# Substitutions in a minibinder against a Rhodobacterales DUF4326 protein

The target, a DUF4326 domain-containing protein from Rhodobacterales: MGDRITLSRAKGWRKPEGAIIVARPSLWGNPWAVGTPGQLSAYIIGRYNLPVDMTQAEAVEAYRAWLRGDHLAHDHLPDCLTPFGRVAIKDHLHARRQLIHANLHTLRGHDLACWCKQGKPCHADVLLEIANQ

The starting minibinder, 71 residues long: NIMVDFERDSVRAMERYVRKFRRIVRKAKKKGDKKLFEESRRDLQDAKNARAGFRSELKYYKAEDERERNQ

Co-folded model of the target and the binder:
């Protein structure tokens, strides 16, 4: 089972050989990014923000629920969306989820690298759990 | 890049929905169907917003794909 690695911009730092970057921009990136316009639903909707600030732990749990196929992961969509708008966002997230699952096997046994600080919740932990089952 | 293709397909899907809802809005206005007009205008706005979001994501993934090719 691989380990979680924290990426660094420090001069001379190099990613360990065989480690896979799971941060954005990649297939693996967490659409529920904390404190950024990159929260997937906000960008998809364009002008709508999520109704509450999401903690790093909450963003990771949304990612986990989403990859598990739990419909509750979509509770963070704005209430002002039409039924069409909600379906469009859900279909997009579902299609991406399917793509992640189709490629999970490529992560098995690898260290996974992301920007999250050591000791903080990270979607890489979810990927380590799921890919190594 | 798999994410470029994925987001491109998402943009194309929303472009089709924008065209569809524009036609519905025009037909509802011509018929005087106020309920359909208002509902389809909201659907049109949501489709436009999703298209804009997917276009923004597509630009993001394209920029990263070009950086990888130019290394």
């Amino acid at each position: 089972m691989g380990d979680r690695i924290t990426l660094s911009r420090a001069k001379g730092w190099r990613k360990p050989e065989g480690a896979i970057i799971v941060a954005r921009p990649s297939l693996w990136g967490n659409p529920w990014a904390v404190g950024t316009p990159g929260q997937l639903s906000a960008y998809i909707i364009g002008r709508y923000n999520l109704p509450v600030d999401m903690t790093q732990a909450e963003a990771v749990e949304a990612y986990r629920a989403w990859l598990r196929g739990d419909h509750l992961a979509h509770d963070h969509l704005p209430d002002c969306l039409t039924p069409f708008g909600r379906v469009a966002i859900k279909d997009h997230l579902h299609a991406r989820r399917q793509l992640i699952h189709a490629n999970l096997h490529t992560l098995r046994g690898h260290d996974l690298a992301c920007w999250c600080k050591q000791g903080k919740p990270c979607h890489a932990d979810v990927l380590l759990e799921i890919a190594n089952q | 890049n798999i994410m470029v293709d994925f987001e491109r397909d998402s943009v194309r899907a929303m472009e089709r929905y924008v065209r569809k809802f524009r036609r519905i809005v025009r037909k509802a206005k011509k018929k005087g169907d106020k309920k359909l007009f208002e509902e389809s205008r909201r659907d049109l706005q949501d489709a436009k917003n999703a298209r804009a979001g997917f276009r923004s994501e597509l630009k993001y993934y394209k920029a990263e794909d070009e950086r990888e090719r130019n290394q």

The site centred on a helical stretch of the target presenting Phe84, Gly85, His92, Ala95, Arg96 and Leu99, bordered by loops carrying Pro25, Leu27, Ile44 and Thr82. The binder's first helix ran along it from Leu99 to Phe84, while its second reached from Thr82 to Pro25. All structures and effects on binding described here were computed, not measured.

Candidate 1. A47W made the modelled interface deteriorate sharply. Ala47, in the binder's second helix, had rested against target Phe84, and with tryptophan there the binder could not be placed reliably. The likely reading was that a space suited to a methyl group could not hold an indole. The starting design remained the parent sequence, the best so far and the basis for the next candidate.

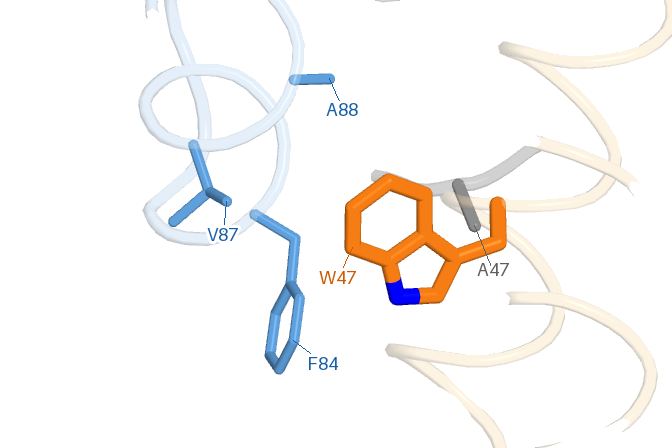
A47W beside target Phe84, Val87 and Ala88, with the old side chain in gray, the new one in orange and target residues in blue. The close-ups each come from a single predicted structure, whose polar contacts are dashed; the text counts only contacts that most of the models share.

Candidate 2. E57W left predicted binding about where it was. Glu57, further along the second helix, had only grazed target Arg24 and Tyr43. Tryptophan lay against target Pro25 and Arg47, but binder Asp43 lost its hydrogen bond to target Thr82. Gain and loss may have cancelled, and the substitution was not kept.

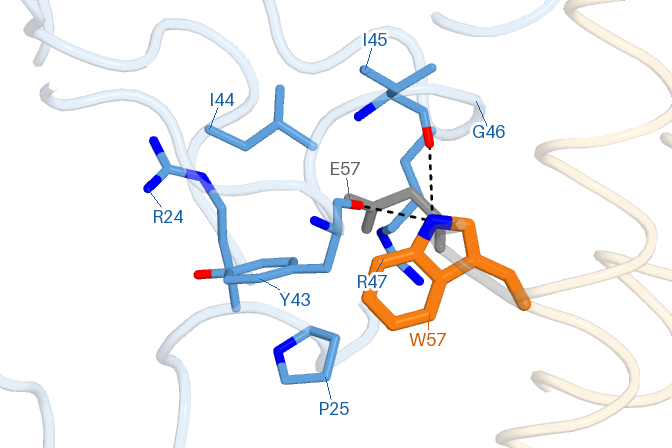
E57W among target Arg24, Pro25, Tyr43 and Arg47.

Candidate 3. M3L/E7D/R42K came out far behind in the prediction. In the binder, Met3 had packed against target Leu27, whereas Glu7 and Arg42 had hardly reached target His92 and Thr82, respectively. Each substitution was chemically conservative, yet together they left no dependable model of the complex, and the damage could not be assigned to any one.

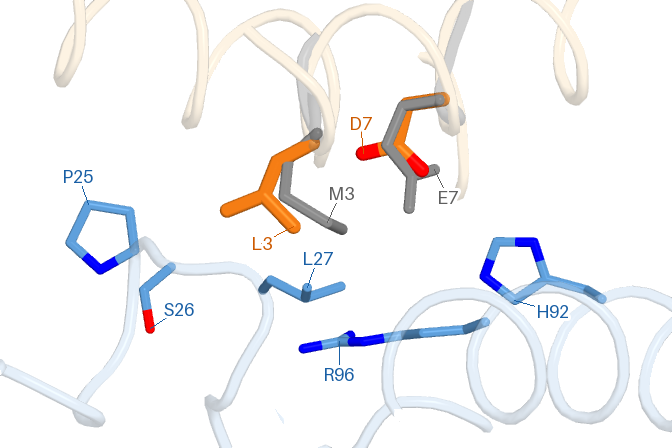
M3L and E7D, laid onto the parent sequence's pose, near target Leu27, His92 and Arg96.

Candidate 4. A50F was predicted to boost binding greatly. Ala50, in the second helix, had made only glancing contact with target Ile45. Phenylalanine reached Ile44 and Leu81 in the target's loops and Gly85, Ala88 and Ile89 in its helix. The ring apparently filled a hydrophobic hollow, where the small glycine and alanine left room for a close approach. This candidate became the parent sequence.

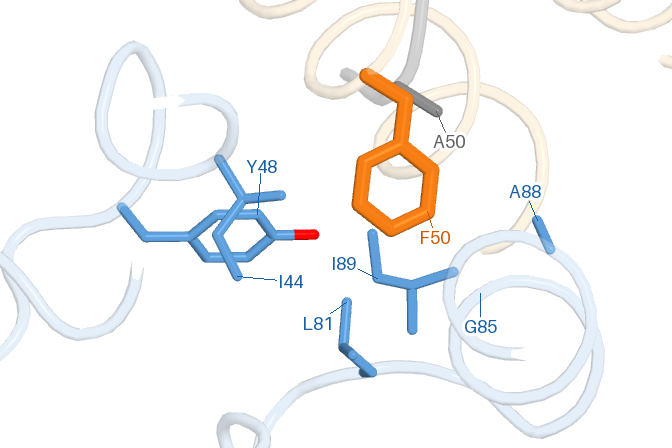
A50F with target Ile44, Leu81, Gly85, Ala88 and Ile89.

Candidate 5. With F21Y, the modelled interaction got weaker. Either ring at this first-helix position packed against target Phe84, but with the added hydroxyl the binder shifted. Its Phe50 gained contact with Phe84, its Glu57 and Tyr60 engaged target Arg47, and its Asp46 left target Gly85. Those changes did not readily explain the decline; perhaps a polar group was unwelcome beside Phe84. Phe21 stayed.

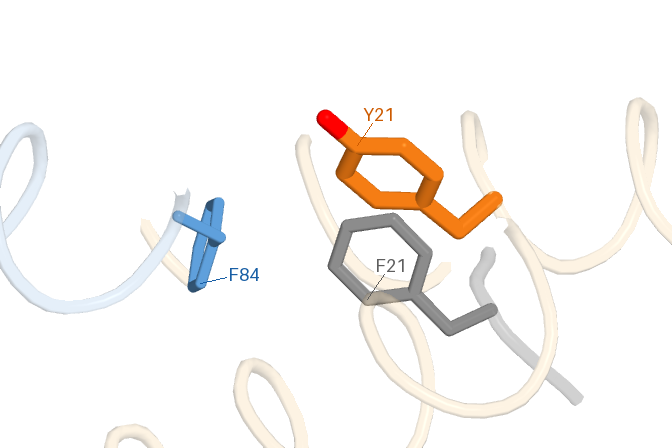
F21Y next to target Phe84.

Candidate 6. The modelled interface improved with F6L/E7Y/F54W. In the first helix, Leu6 kept phenylalanine's contacts with target His92, Ala95, Arg96 and Leu99, and Tyr7 packed against His92, which glutamate had merely brushed. In the second, Trp54 retained His92 and added target Ala88. Elsewhere, binder Ile2 gained target Leu27 and binder Met14 gained Phe84 and Ala88, although Asp46 lost target Gly85. Fuller packing along the target helix was a plausible cause, but this comparison singled out no substitution. All three joined Phe50 in the parent sequence.

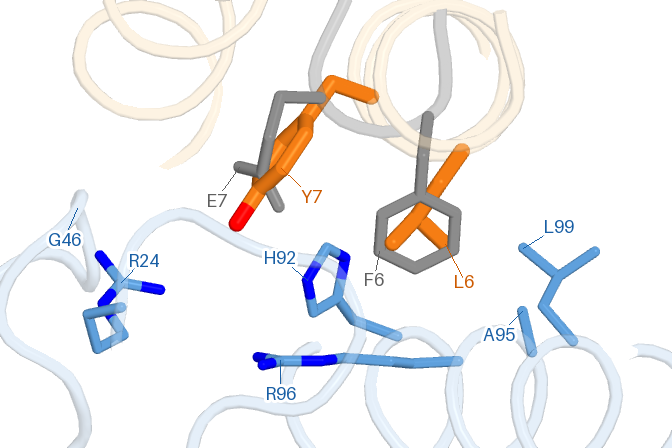
F6L and E7Y with target His92, Ala95, Arg96 and Leu99.

Candidate 7. I2V/Y7R/E57R was predicted to diminish binding severely, and no trustworthy pose emerged. Binder Ile2 had contacted target Leu27 and Leu99, and Tyr7 had lain on target His92. In the new parent sequence, Glu57 held target Arg47 through packing, a salt bridge and a hydrogen bond to its backbone. The incoming arginines may have been repelled by target Arg47 and Arg96, though shortening Ile2 could also have contributed.

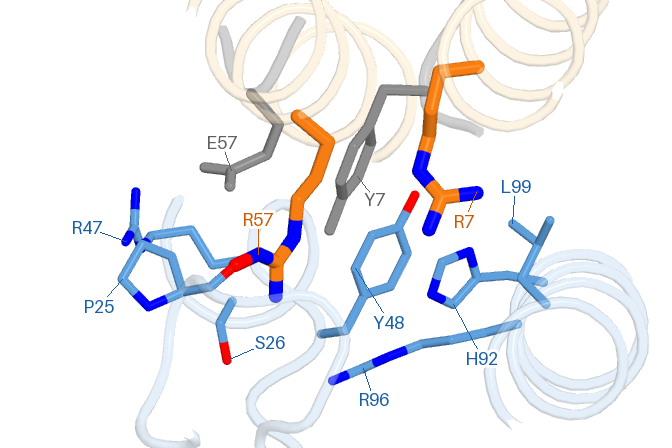
E57R and Y7R with target Pro25, Arg47, His92 and Arg96.

Candidate 8. R42K/W54Y/E57W came out behind the parent sequence in the prediction. Binder Lys42, like the arginine, scarcely met target Thr82. Tyr54 kept target His92 but lost Ala88. Trp57 gave up the interactions with target Arg47 to pack on Pro25, Ala42 and Tyr43, hydrogen bonding to the backbone of the last two. Binder Ile2 also left target Leu27. The new loop contacts seemed insufficient to repay the combined losses.

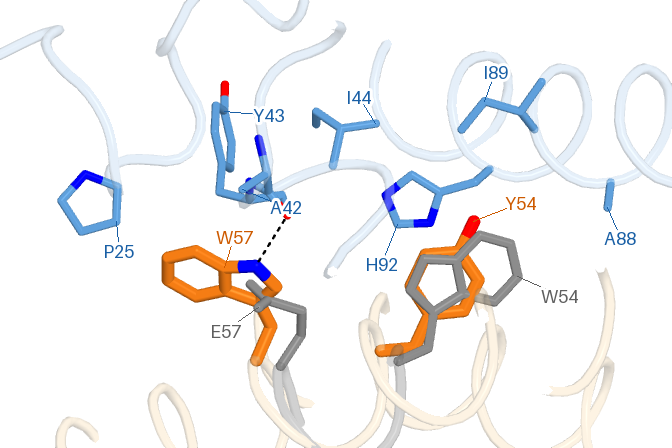
E57W and W54Y with target Pro25, Ala42, Tyr43, Ala88 and His92.

Candidate 9. L6M alone made the modelled interaction much weaker. Methionine still touched target His92, Arg96 and Leu99, but no longer Ala95. That was a small contact change for so large an effect and did not fully account for it. Possibly a flexible, unbranched chain fitted this patch less snugly than branched leucine or the earlier phenylalanine ring. Leu6 was retained.

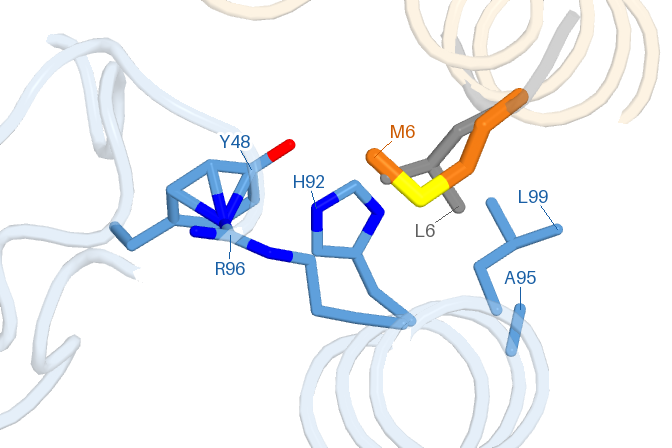
L6M facing target His92, Ala95, Arg96 and Leu99.

Candidate 10. Under S10E/Y17Q/E57R, the modelled interface deteriorated badly. Binder Glu10 preserved serine's hydrogen bond to target His92 and added packing, while Gln17 still met target Phe84, as tyrosine had. Arg57 lost the salt bridge to target Arg47 and lay against Gly46 and Tyr48 instead. Binder Leu6 also lost target His92 and Ala95, and Met14 lost target Ala88. Both the charge reversal and a loosened first helix were credible causes.

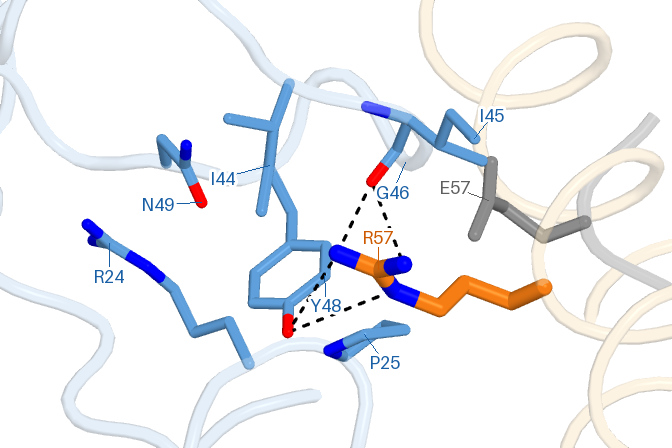
E57R near target Arg24, Pro25, Gly46 and Tyr48.

Candidate 11. S10L/F21M/W54Y fell far behind in the prediction. Binder Leu10 touched target His92 but could not hydrogen bond through its side chain. Met21 found no stable partner where phenylalanine had met target Phe84, and Tyr54 moved from target Ala88 and His92 to Gly46. Although Phe50 gained target Ala42, Leu6 and Met14 shed the same contacts as in candidate 10. The grip on the target helix appeared to slacken in several places at once.

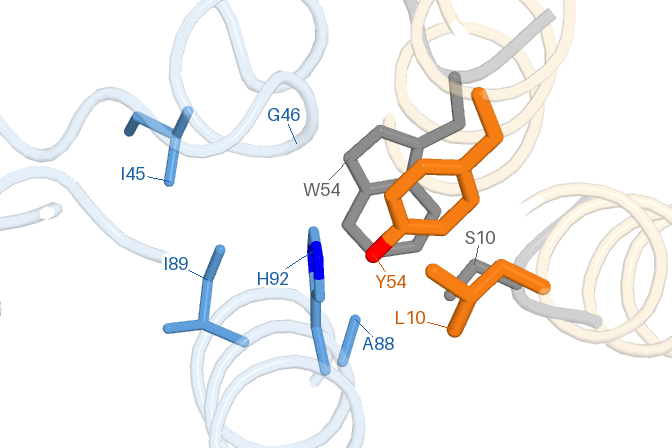
W54Y and S10L with target Gly46, Ala88 and His92.

Candidate 12. A steep drop in predicted binding followed D43L. Asp43, in the second helix, had packed against target Phe84 in the parent sequence and hydrogen bonded to Thr82 in the starting design. Leucine might seem a natural neighbour for an aromatic ring, yet it yielded no convincing bound arrangement. This edge of the site may favor a short polar residue, though without a reliable pose the cause stayed uncertain.

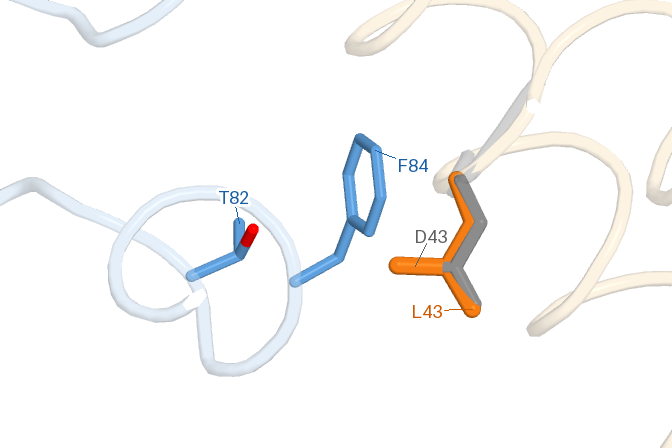
D43L, laid onto the parent sequence's pose, beside target Thr82 and Phe84.

Candidate 13. S10N made no appreciable difference to the modelled interaction. Asparagine hydrogen bonded to target His92 just as serine had, suggesting that either small, neutral, polar side chain could serve at this point on the first helix. The parent sequence kept Ser10.

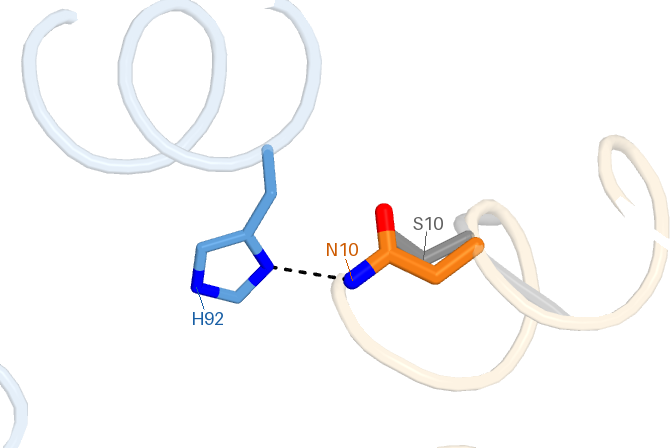
S10N next to target His92.

Candidate 14. Y17F/D46L/E57V was predicted to diminish binding. Binder Phe17 remained on target Phe84. Leu46 packed against target Leu81, Thr82 and Phe84 but forfeited aspartate's hydrogen bond to Thr82, and Val57 touched target Arg47 without the salt bridge or backbone hydrogen bond. The binder shifted, and its Trp54 gained a hydrogen bond to the backbone of target Gly46. Trading matched polar interactions for nonpolar contact probably hurt, although no substitution was tested separately.

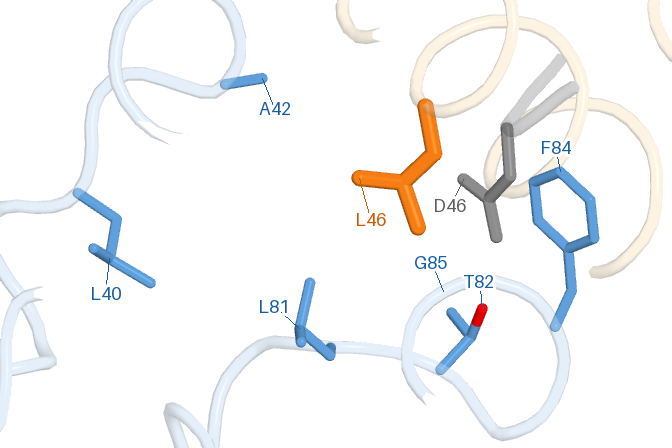
D46L with target Leu81, Thr82, Phe84 and Gly85.

Candidate 15. The modelled interaction weakened with L6F/D46M/W54Y. Binder Phe6 met the same target residues as leucine. Met46 packed on target Leu81 and Phe84 without the Thr82 hydrogen bond, and Tyr54 lost target Ala88 and only skimmed Tyr43 and His92. Binder Tyr61 gained a hydrogen bond to the backbone of target Ser26, but Ser10 lost its bond to His92, and Ile2 and Met14 parted from target Leu27 and Ala88, respectively. The losses were too dispersed to blame on one substitution.

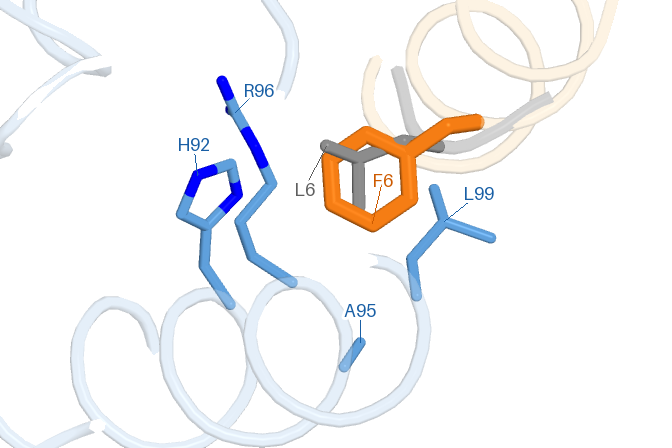
L6F facing target His92, Ala95, Arg96 and Leu99.

Candidate 16. W54Y by itself came out behind in the prediction. Tyrosine settled against target Ile44, abandoning the contacts that tryptophan made with Ala88 and His92. The larger indole presumably spanned those helical residues better than a single ring. This supported keeping Trp54 and suggested that W54Y had contributed to the declines in candidates 8, 11 and 15.

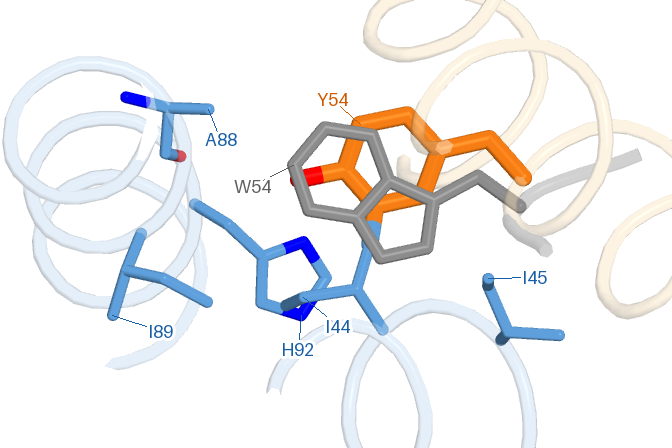
W54Y among target Ile44, Ala88, Ile89 and His92.

Candidate 17. L6I/F50V/E57D caused a large deterioration of the modelled interface, leaving the binder's placement unresolved. Its Leu6 had covered the target patch from His92 to Leu99, Phe50 had sat on target Gly85, Ala88 and Ile89, and Glu57 had paired with target Arg47. Given candidate 4, valine was probably too small for the hollow, but isoleucine's different branching and aspartate's shorter reach could also have mattered.

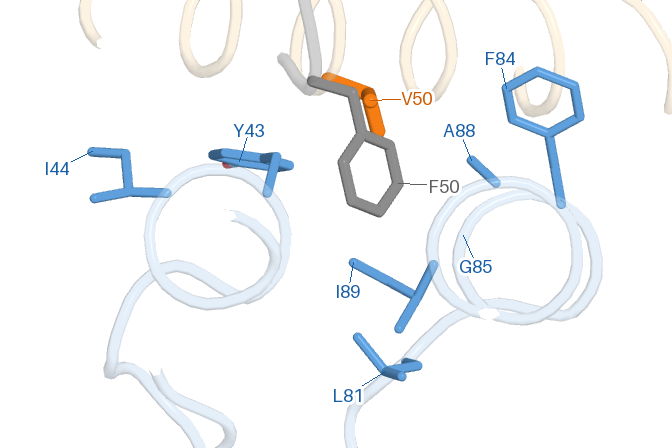
F50V with target Ile44, Leu81, Gly85, Ala88 and Ile89.

Candidate 18. Y7L finished roughly level with the parent sequence in the prediction. Leucine made only marginal contact with target His92, where tyrosine had packed. Binder Met3 gained target Arg96, Asp46 regained target Gly85, and Glu57 formed a salt bridge with target Arg24. Against that, Leu6 lost target Ala95 and Tyr61 lost its hydrogen bond to the backbone of target Pro25. An aromatic ring at position 7 therefore seemed dispensable, but the substitution was not adopted.

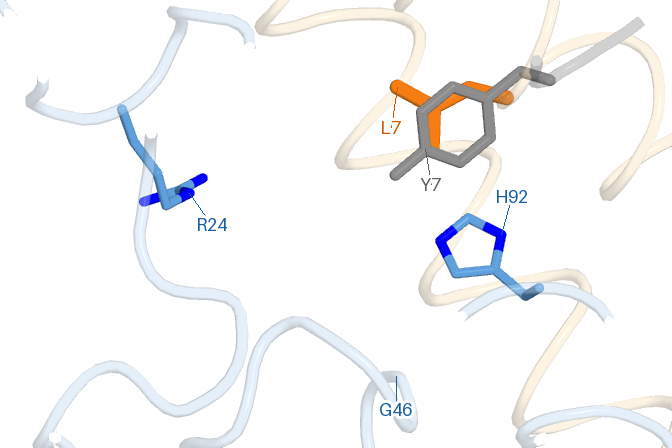
Y7L with target Arg24, Gly46 and His92.

The best design overall was candidate 6, which carried F6L/E7Y/A50F/F54W relative to the start. It came out far ahead of the starting design in the prediction, with a confidently modelled interface.

Its sequence: NIMVDLYRDSVRAMERYVRKFRRIVRKAKKKGDKKLFEESRRDLQDAKNFRAGWRSELKYYKAEDERERNQ

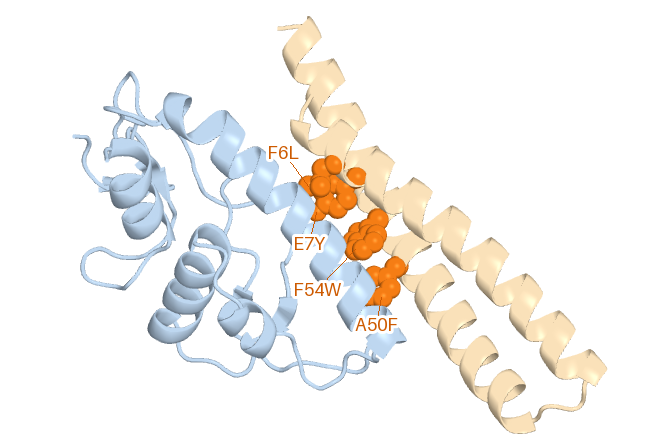
The whole final complex, with the target in pale blue, the binder in pale orange and the side chains of F6L/E7Y/A50F/F54W as orange spheres.

The predictions favored a binder that covered the target's helical face with well-fitted hydrophobic side chains. The clearest preference was for phenylalanine at binder position 50, against target Gly85, Ala88 and Ile89. Tryptophan was preferred to tyrosine at 54, across target Ala88 and His92, and leucine to methionine at 6, on the patch from His92 to Leu99. Binder Met14, Tyr17, Phe21 and a small Ala47 surrounded target Phe84, while Ile2, Met3, Tyr60 and Tyr61 covered the target loop bearing Pro25 and Leu27.

Around that core, the models favored polar residues: aspartate at binder position 43, serine or asparagine at 10 for target His92 and, on the weaker evidence of combined substitutions, Asp46 for target Thr82 and Glu57 for target Arg47. Position 7 accepted either tyrosine or leucine. The predictions argued against great bulk at 47, a hydroxyl on the ring at 21 and leucine at 43, and more tentatively against a small residue at 50, positive charge at 57 or hydrophobic replacements for the binder's hydrogen-bonding side chains.